# Mutating a minibinder against an AefR-like repressor

The site on the AefR-like transcriptional repressor from Kribbella antiqua posed a problem of mixed chemistry. Leucines, alanines and a phenylalanine lay among arginines and glutamates on a mostly helical surface, so a binder had to accommodate nonpolar groups and both signs of charge.

Target sequence, possibly a single domain of the protein: MFRAAIAALADQALTRNLAAVDLLRAGAGTDLQAVLEEVGLRLAECYCDERSWALRRLLQAEVTNLPDLLDIVRERASDKVNEALADRFARLALAGHLSVSDPAVAAEQFGALLTAPLETRSQLGTRTLPEKELTEVTQNAVRTFLRAFSNG

Starting minibinder, 74 residues: NEMLEFFKDMADSVKNATLHQLKEYLRFSEVLLEDFKEELKEADEDNEELEEYIDEIEKLIEKIKKAIEEKENQ

Co-folded model of the target and the binder:
Amino acid sequence: MFRAAIAALADQALTRNLAAVDLLRAGAGTDLQAVLEEVGLRLAECYCDERSWALRRLLQAEVTNLPDLLDIVRERASDKVNEALADRFARLALAGHLSVSDPAVAAEQFGALLTAPLETRSQLGTRTLPEKELTEVTQNAVRTFLRAFSNG
Amino acid sequence: NEMLEFFKDMADSVKNATLHQLKEYLRFSEVLLEDFKEELKEADEDNEELEEYIDEIEKLIEKIKKAIEEKENQ
Repeated sequence: MFRAAIAALADQALTRNLAAVDLLRAGAGTDLQAVLEEVGLRLAECYCDERSWALRRLLQAEVTNLPDLLDIVRERASDKVNEALADRFARLALAGHLSVSDPAVAAEQFGALLTAPLETRSQLGTRTLPEKELTEVTQNAVRTFLRAFSNG
Repeated sequence: NEMLEFFKDMADSVKNATLHQLKEYLRFSEVLLEDFKEELKEADEDNEELEEYIDEIEKLIEKIKKAIEEKENQ
């Protein structure tokens, strides 16, 4: 049974991703696009490292037998990252930098804009994406997100 | 030790794993082995824990490879 080890590996990724999201604490003097691009790139790099792809594939191979494993990773990694993003987006909206009616949905949509192209271009992790391509995907995701949620 | 427990749990799972599961066990174990070897190179100092992890995961990889070979020969 892999539960404890999967939880530990998920916590390592969570620590890195929460540190990246924390960069969004910027105030009025910060270039929001540049900060979101930095945050997005760090999230994309973690998403696409070989350990992360190997873990996702291992979980997919086990899901029929142990459906609870996905809940462990969701609760320890993705849900907490999405909550941190939602909190930061809510604070940016209160500061007048974003127009967000539902911060949890905005966080989910930012994540989808970022990770769906990574999955497609990497062929679900069978192809390593070069840094230039990670940067391009991140810039496209941030551009689309800000067009949807920016105040102006 | 959570890492050694993980190796033991995976080794115990090999007997009943499908071919697909075995191939994913192998991929994951090989990624971990490379990570451990790289970390050991960078350490420069005595690291008995990493050496133990490398030894145990190499044994696990061989067990997985034998199980794959057996299933592919049926």

All structures and binding effects described here were computed, not measured.

Initially, the binder's first helix laid Phe6, Asp9 and Met10 against target Phe2. Its second helix set Phe28 among target Leu9, Ala54, Leu55 and Leu58, flanked by salt bridges from binder Glu24 and Asp35 to target Arg57 and Arg51, respectively. Each mutant was made from, and compared with, the incumbent, meaning the best design up to that point.

## S13L and Q21A

The S13L, Q21A mutant underperformed the starting design in silico. Binder Ser13, in the first helix, had only grazed target Phe2, but Gln21, in the second, had hydrogen-bonded to target Glu62 and the backbone of target Ala61. Alanine's side chain cannot make those bonds, a plausible cost, although the mutant could not be placed reliably and neither mutation was tested alone.

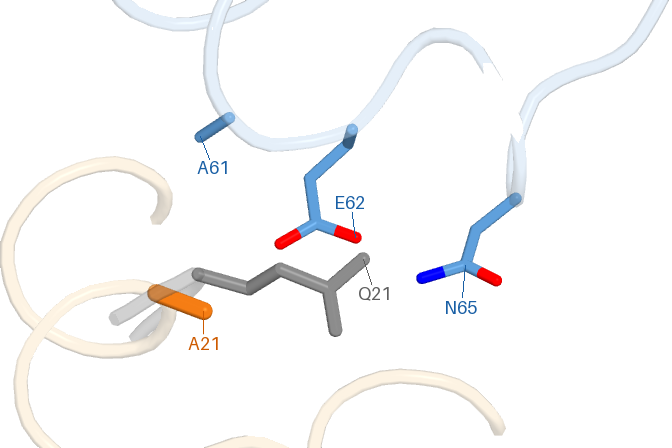
Q21A, with the old side chain in gray, the new one in orange and target Ala61, Glu62 and Asn65 in blue. The close-ups each come from a single predicted structure, whose polar contacts are dashed; a bond that most other predictions lack is treated as absent in the text.

## Q21L and V31A

Predicted binding was reduced by Q21L with V31A. Leucine kept roughly the bulk of binder Gln21 without its hydrogen-bonding amide, while alanine shortened Val31, which had rested against target Glu50 and Arg51. Either loss could have mattered, but the modelled complex was too uncertain to show new contacts.

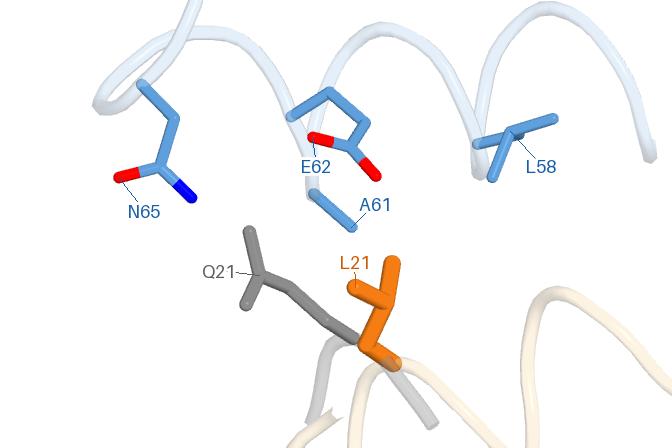
Q21L beside target Leu58, Ala61, Glu62 and Asn65.

## M3F and R27H

With M3F and R27H, the design was superior by the score and became the incumbent. In the first helix, binder Met3 had lacked a steady partner, whereas Phe3 reached target Ala5 and Leu9. In the second, Arg27 had hydrogen-bonded to the backbone of target Gly125 but held its charge close to target Arg57. His27 instead hydrogen-bonded to that arginine and touched target Ala54, as binder Val31 now did too. Added nonpolar burial and relief of that particular repulsion were both reasonable explanations.

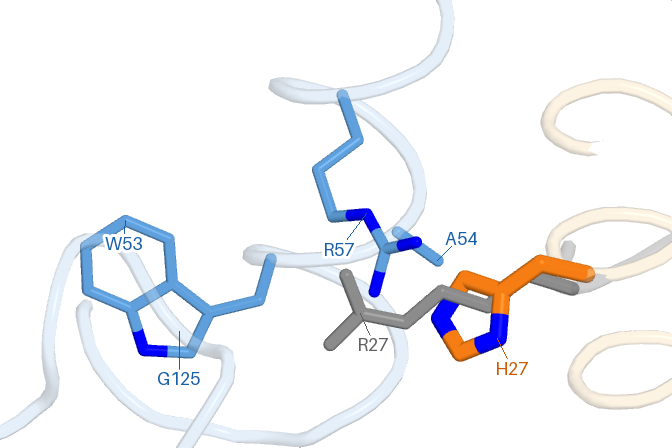
R27H with target Trp53, Ala54, Arg57 and Gly125.

## E2L and V31I

Combining E2L with V31I gave a mutant inferior by the score. Binder Glu2 had touched target Ala4, and Val31 had fitted against target Glu50, Arg51 and Ala54. No trustworthy arrangement emerged for the mutant, so lost polarity at position 2 and crowding at position 31 remained conjectures.

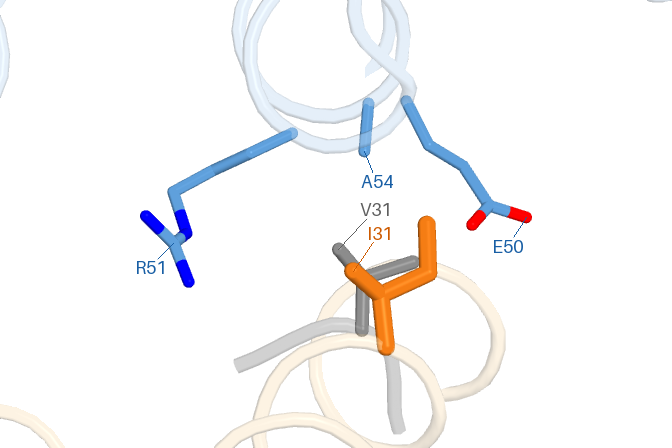
V31I near target Glu50, Arg51 and Ala54.

## D9S and F28L

D9S plus F28L greatly reduced predicted binding. Binder Asp9 had lain against target Met1 and Phe2, while Phe28 had occupied the patch formed by target Leu9, Ala54, Leu55 and Leu58. Leucine is hydrophobic but smaller than a phenyl ring and may have filled that patch poorly. The mutant's placement was unresolved, however, and a cost from serine could not be excluded.

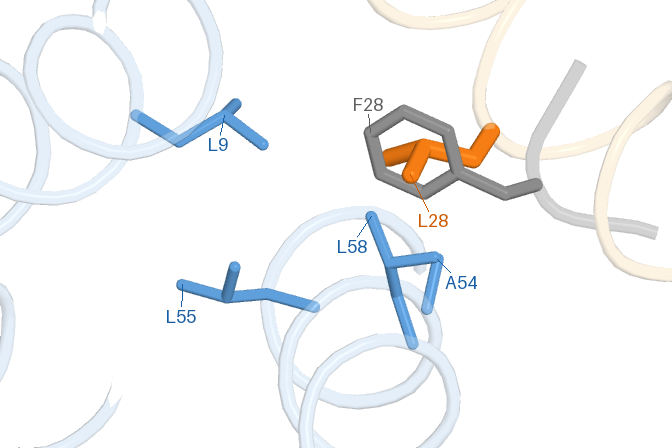
F28L among target Leu9, Ala54, Leu55 and Leu58.

## Y25R and L32M

The mutant carrying Y25R and L32M outperformed the incumbent in silico, and both second-helix mutations were kept. Binder Tyr25 had contacted target Phe2 and Leu58 and hydrogen-bonded to target Glu62; Arg25 formed a salt bridge with that glutamate. Met32 lay against target Arg51, where Leu32 had made no lasting contact.

Nearby, binder His20 met target Ala61, while binder Gln21 lost its hydrogen bond to Glu62, and binder Phe6 and Met10 drew away from target Leu58. Charge pairing, methionine's flexible reach, or both apparently outweighed these losses.

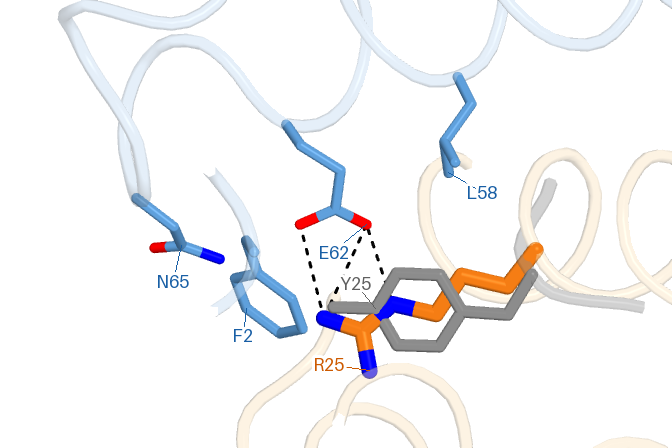
Y25R with target Phe2, Leu58, Glu62 and Asn65.

## E2Q and F6Y

E2Q together with F6Y underperformed in silico. Binder Glu2 had sat against target Ala4 and Ala5, but neutral Gln2 merely brushed target Asp68. Tyr6 kept the old contact with target Phe2 and lost the one with Ala5. The binder shifted, separating its Phe3 from target Leu9, though His27 regained a hydrogen bond to target Arg57. Removing a charge or adding a hydroxyl may have unsettled the first helix.

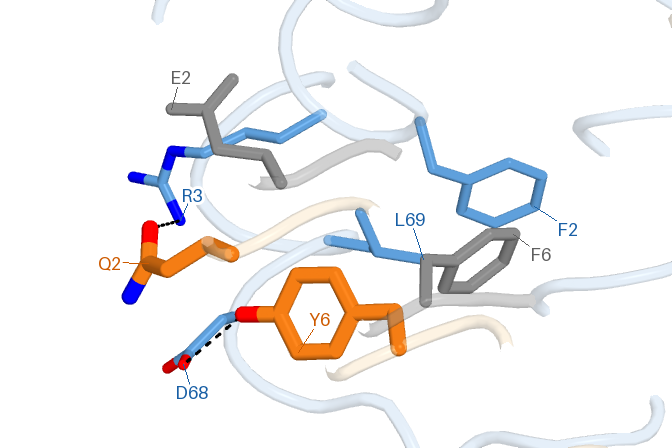
F6Y and E2Q, with the old binder laid onto the new pose, near target Phe2, Arg3, Asp68 and Leu69.

## F6W and F28M

By the score, F6W with F28M was inferior. Binder Trp6 spread over target Met1, Phe2, Ile6 and Leu58, whereas Met28 lacked the contact Phe28 had made with target Leu9. The binder moved, and its Phe3 also lost Leu9 while its Val31 left target Ala54. The larger ring's wider reach seemingly did not make up for a poorer fit elsewhere.

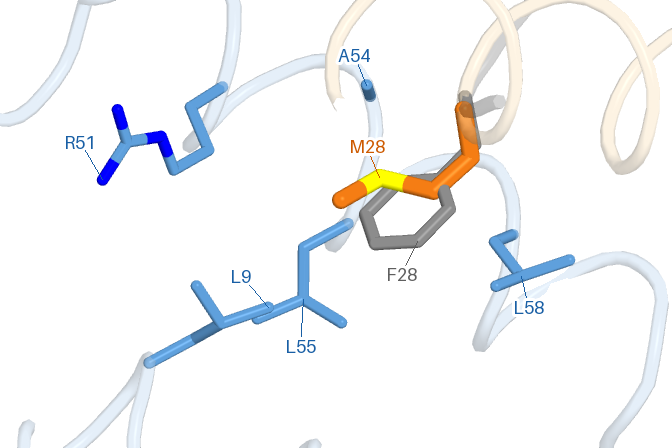
F28M beside target Leu9, Arg51, Ala54, Leu55 and Leu58.

## F6I and D35Q

Predicted binding was reduced when F6I accompanied D35Q. Binder Ile6 found no stable partner in place of target Phe2 and Ala5, and Gln35 made a hydrogen bond to target Arg51 where aspartate had made a salt bridge. The repositioned binder also lost contacts from Phe3, His20 and Val31. Both the missing flat ring and the missing charge were plausible causes.

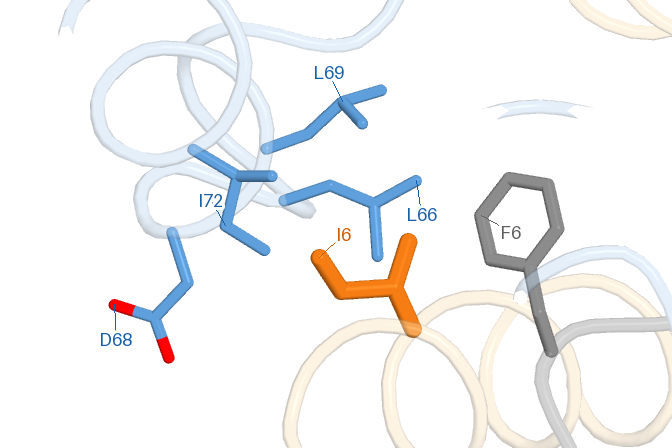
F6I, with the old binder superposed on the new pose, near target Leu66, Asp68, Leu69 and Ile72.

## E2D and F3I

The E2D, F3I mutant underperformed the incumbent in silico. As the binder shifted, the shorter Asp2 left target Ala4 and Ala5 and only skimmed target Arg3. Binder Ile3 touched target Ala4, whereas Phe3 had extended to target Leu9. This end of the first helix appeared to need reach, at one position or both.

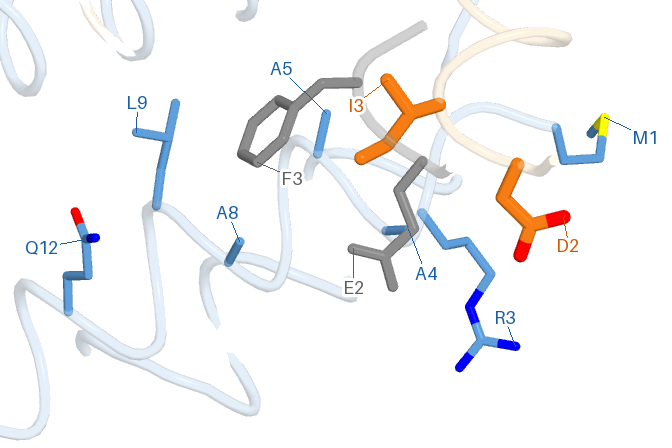
F3I and E2D with target residues including Arg3, Ala4, Ala5 and Leu9.

## E24A

On its own, E24A reduced predicted binding. Glu24, in the binder's second helix, had formed a salt bridge with target Arg57 and leaned on target Ala61. Alanine still touched the arginine but offered no countercharge and no longer reached Ala61, and binder Gln21 lost contact with target Glu62. This single mutation isolated the value of Glu24, which probably lay largely in its charge pairing.

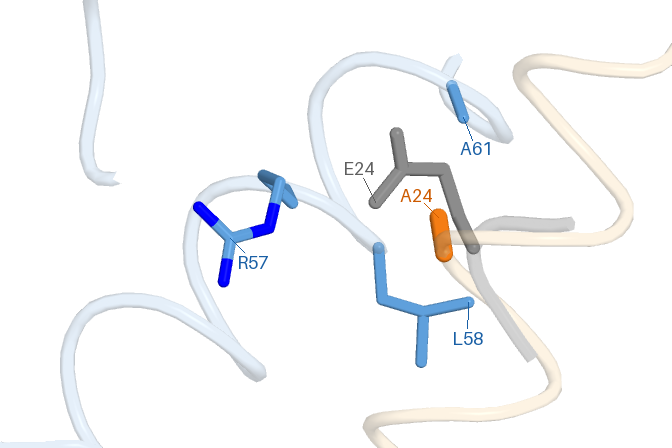
E24A next to target Arg57, Leu58 and Ala61.

## E34K

E34K improved predicted binding and was carried forward. Binder Glu34, in the second helix, had made no consistent contact, whereas Lys34 formed a salt bridge with target Glu50. Elsewhere, binder Phe3 gained target Ala8 and binder His20 lost target Ala61. The charge reversal most likely helped by giving an acidic target residue a complementary partner.

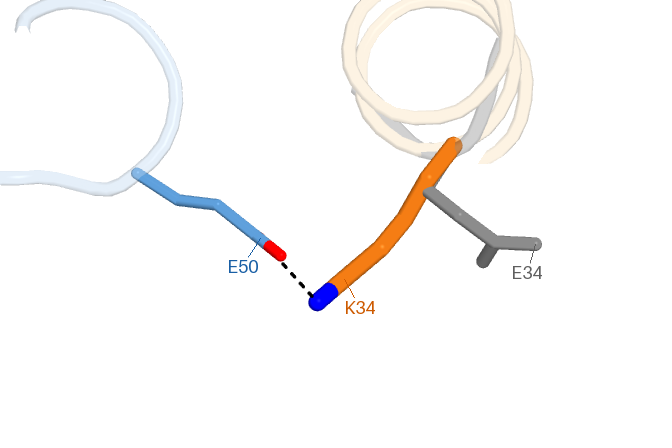
E34K and target Glu50.

## D9E

Predicted binding was essentially unchanged by D9E, and the incumbent stayed. Binder Asp9 had touched target Met1 and Phe2, while Glu9 touched only the latter. Neither acid formed a salt bridge, which may explain why an extra methylene mattered little.

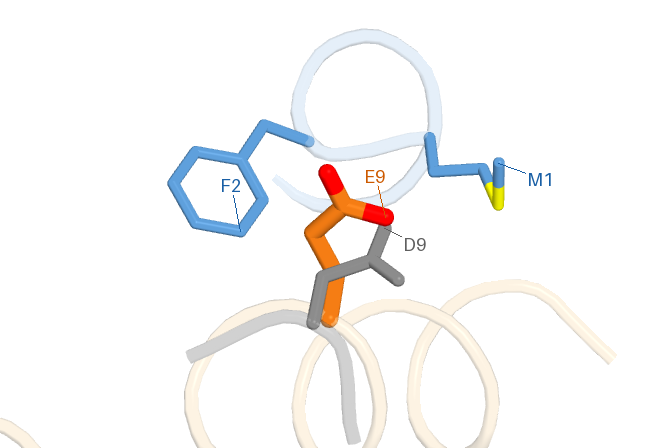
D9E beside target Met1 and Phe2.

## F6L and M10I

The pairing of F6L and M10I was far inferior by the score. Binder Phe6 had contacted target Phe2, Ala5 and Ile6, but Leu6 held none of them, and position 10 moved from target Phe2 to target Leu66. The binder settled differently, with its Phe28 gaining target Phe2 and Ile6 while its Glu2 and Phe3 lost contacts with the target's alanines. As with F6I, the result suggested that an aliphatic side chain could not replace this ring, although M10I may have contributed.

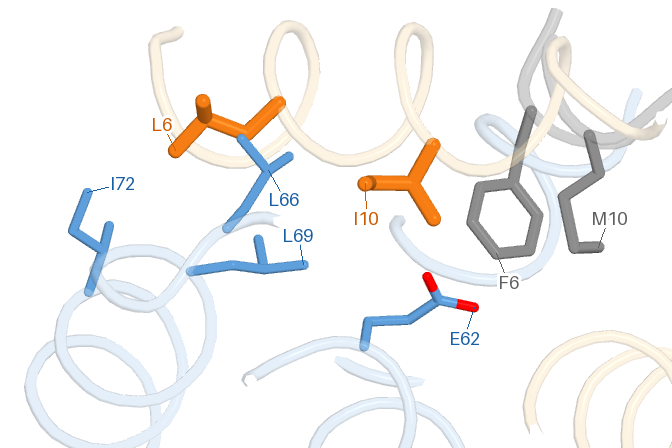
F6L and M10I, with the old binder overlaid on the new pose, near target Glu62, Leu66, Leu69 and Ile72.

## E2D and F28Y

A mutant with E2D and F28Y underperformed by a wide margin in silico. Binder Asp2 kept target Ala4 but lost Ala5, and Tyr28 kept target Ala54, Leu55 and Leu58 but lost Leu9. Binder Phe3 and Met10 also parted from target Ala8 and Phe2, respectively. These modest changes did not fully explain so large a drop; the cost of burying a hydroxyl among leucines was one possibility.

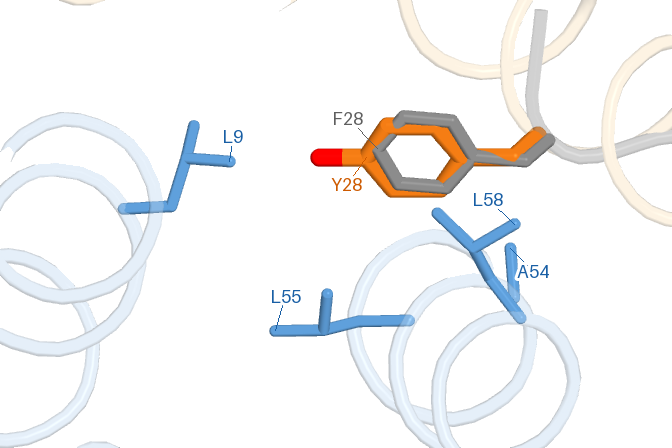
F28Y among target Leu9, Ala54, Leu55 and Leu58.

## D9F and H27K

With D9F and H27K, predicted binding was greatly improved, and the mutant became the incumbent. Binder Phe9 lay against target Phe2 and Leu66, replacing an acid with a ring suited to those nonpolar loop residues. Lys27 gave up histidine's contacts with target Ala54 and Arg57 for a salt bridge to target Glu50. Unlike the original arginine, this positive side chain had found an acidic partner.

Binder Glu2 also gained contact with target Phe2 and hydrogen bonds to the backbone of target Arg3 and Ala4, while binder Phe6 lost target Ala5 and Met10 lost target Phe2. The benefit could not be apportioned between the mutations.

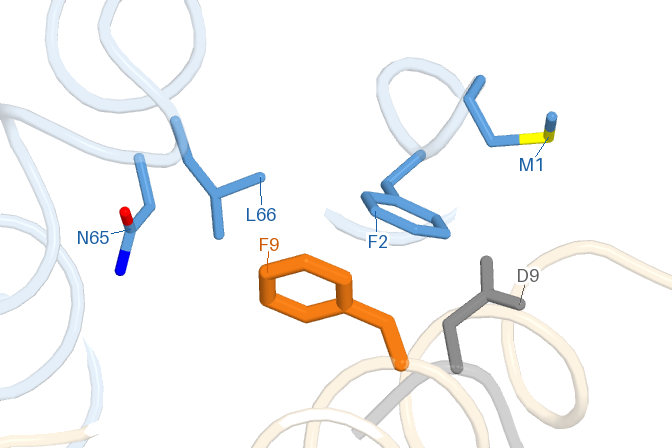
D9F with target Met1, Phe2, Asn65 and Leu66.

## F6H and F28Y

F6H combined with F28Y proved far inferior by the score. Binder His6 touched target Phe2 and Ala5 but lacked phenylalanine's contacts with target Ile6 and Leu58. Tyr28 again missed target Leu9, and binder Glu2 lost its newly gained backbone hydrogen bonds. Both mutations put more polar rings against hydrophobic surface, a likely source of the penalty.

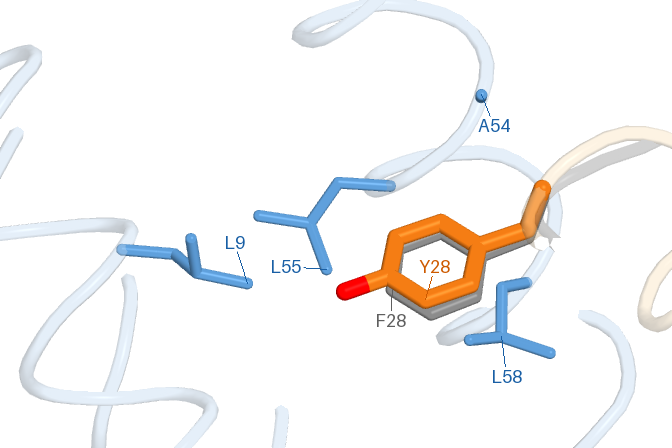
F28Y shown with target Leu9, Ala54, Leu55 and Leu58.

## The final design: M3F, D9F, Y25R, R27K, L32M and E34K

The best design overall was the incumbent left by D9F and H27K, with position 27 having passed from arginine through histidine to lysine. It far outperformed the starting design in silico, and its interface was predicted with confidence.

Final sequence: NEFLEFFKFMADSVKNATLHQLKERLKFSEVMLKDFKEELKEADEDNEELEEYIDEIEKLIEKIKKAIEEKENQ

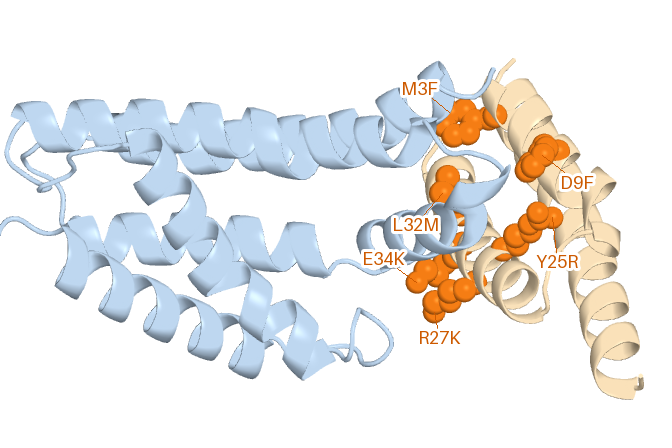
The whole final complex, with the target in pale blue, the binder in pale orange and side chains that differ from the start as orange spheres.

## What the target wanted from a binder

The predictions favored phenylalanines over the target's nonpolar surface: binder Phe28 on target Leu9, Ala54, Leu55 and Leu58; binder Phe6 on target Phe2, Ile6 and Leu58; binder Phe3 on target Ala5 and Leu9; and binder Phe9 on target Phe2 and Leu66. Binder Val31 and Met32 added contact along target Arg51.

Around these, the predictions favored complementary charges, with binder Glu24 and Asp35 facing target Arg57 and Arg51, binder Arg25 facing target Glu62, and binder Lys27 and Lys34 facing target Glu50. Binder Glu2 and Gln21 supplied long polar side chains that hydrogen-bonded to the target's backbone.

Disfavored designs carried aliphatic replacements at binder positions 3, 6 or 28, larger or more polar rings at 6 or 28, a resized Val31, or substitutions of Glu2, Gln21, Glu24 or Asp35. Because most mutations came in pairs, the clearest single-position lessons for predicted binding were to keep the acid at position 24 and to place a lysine at position 34.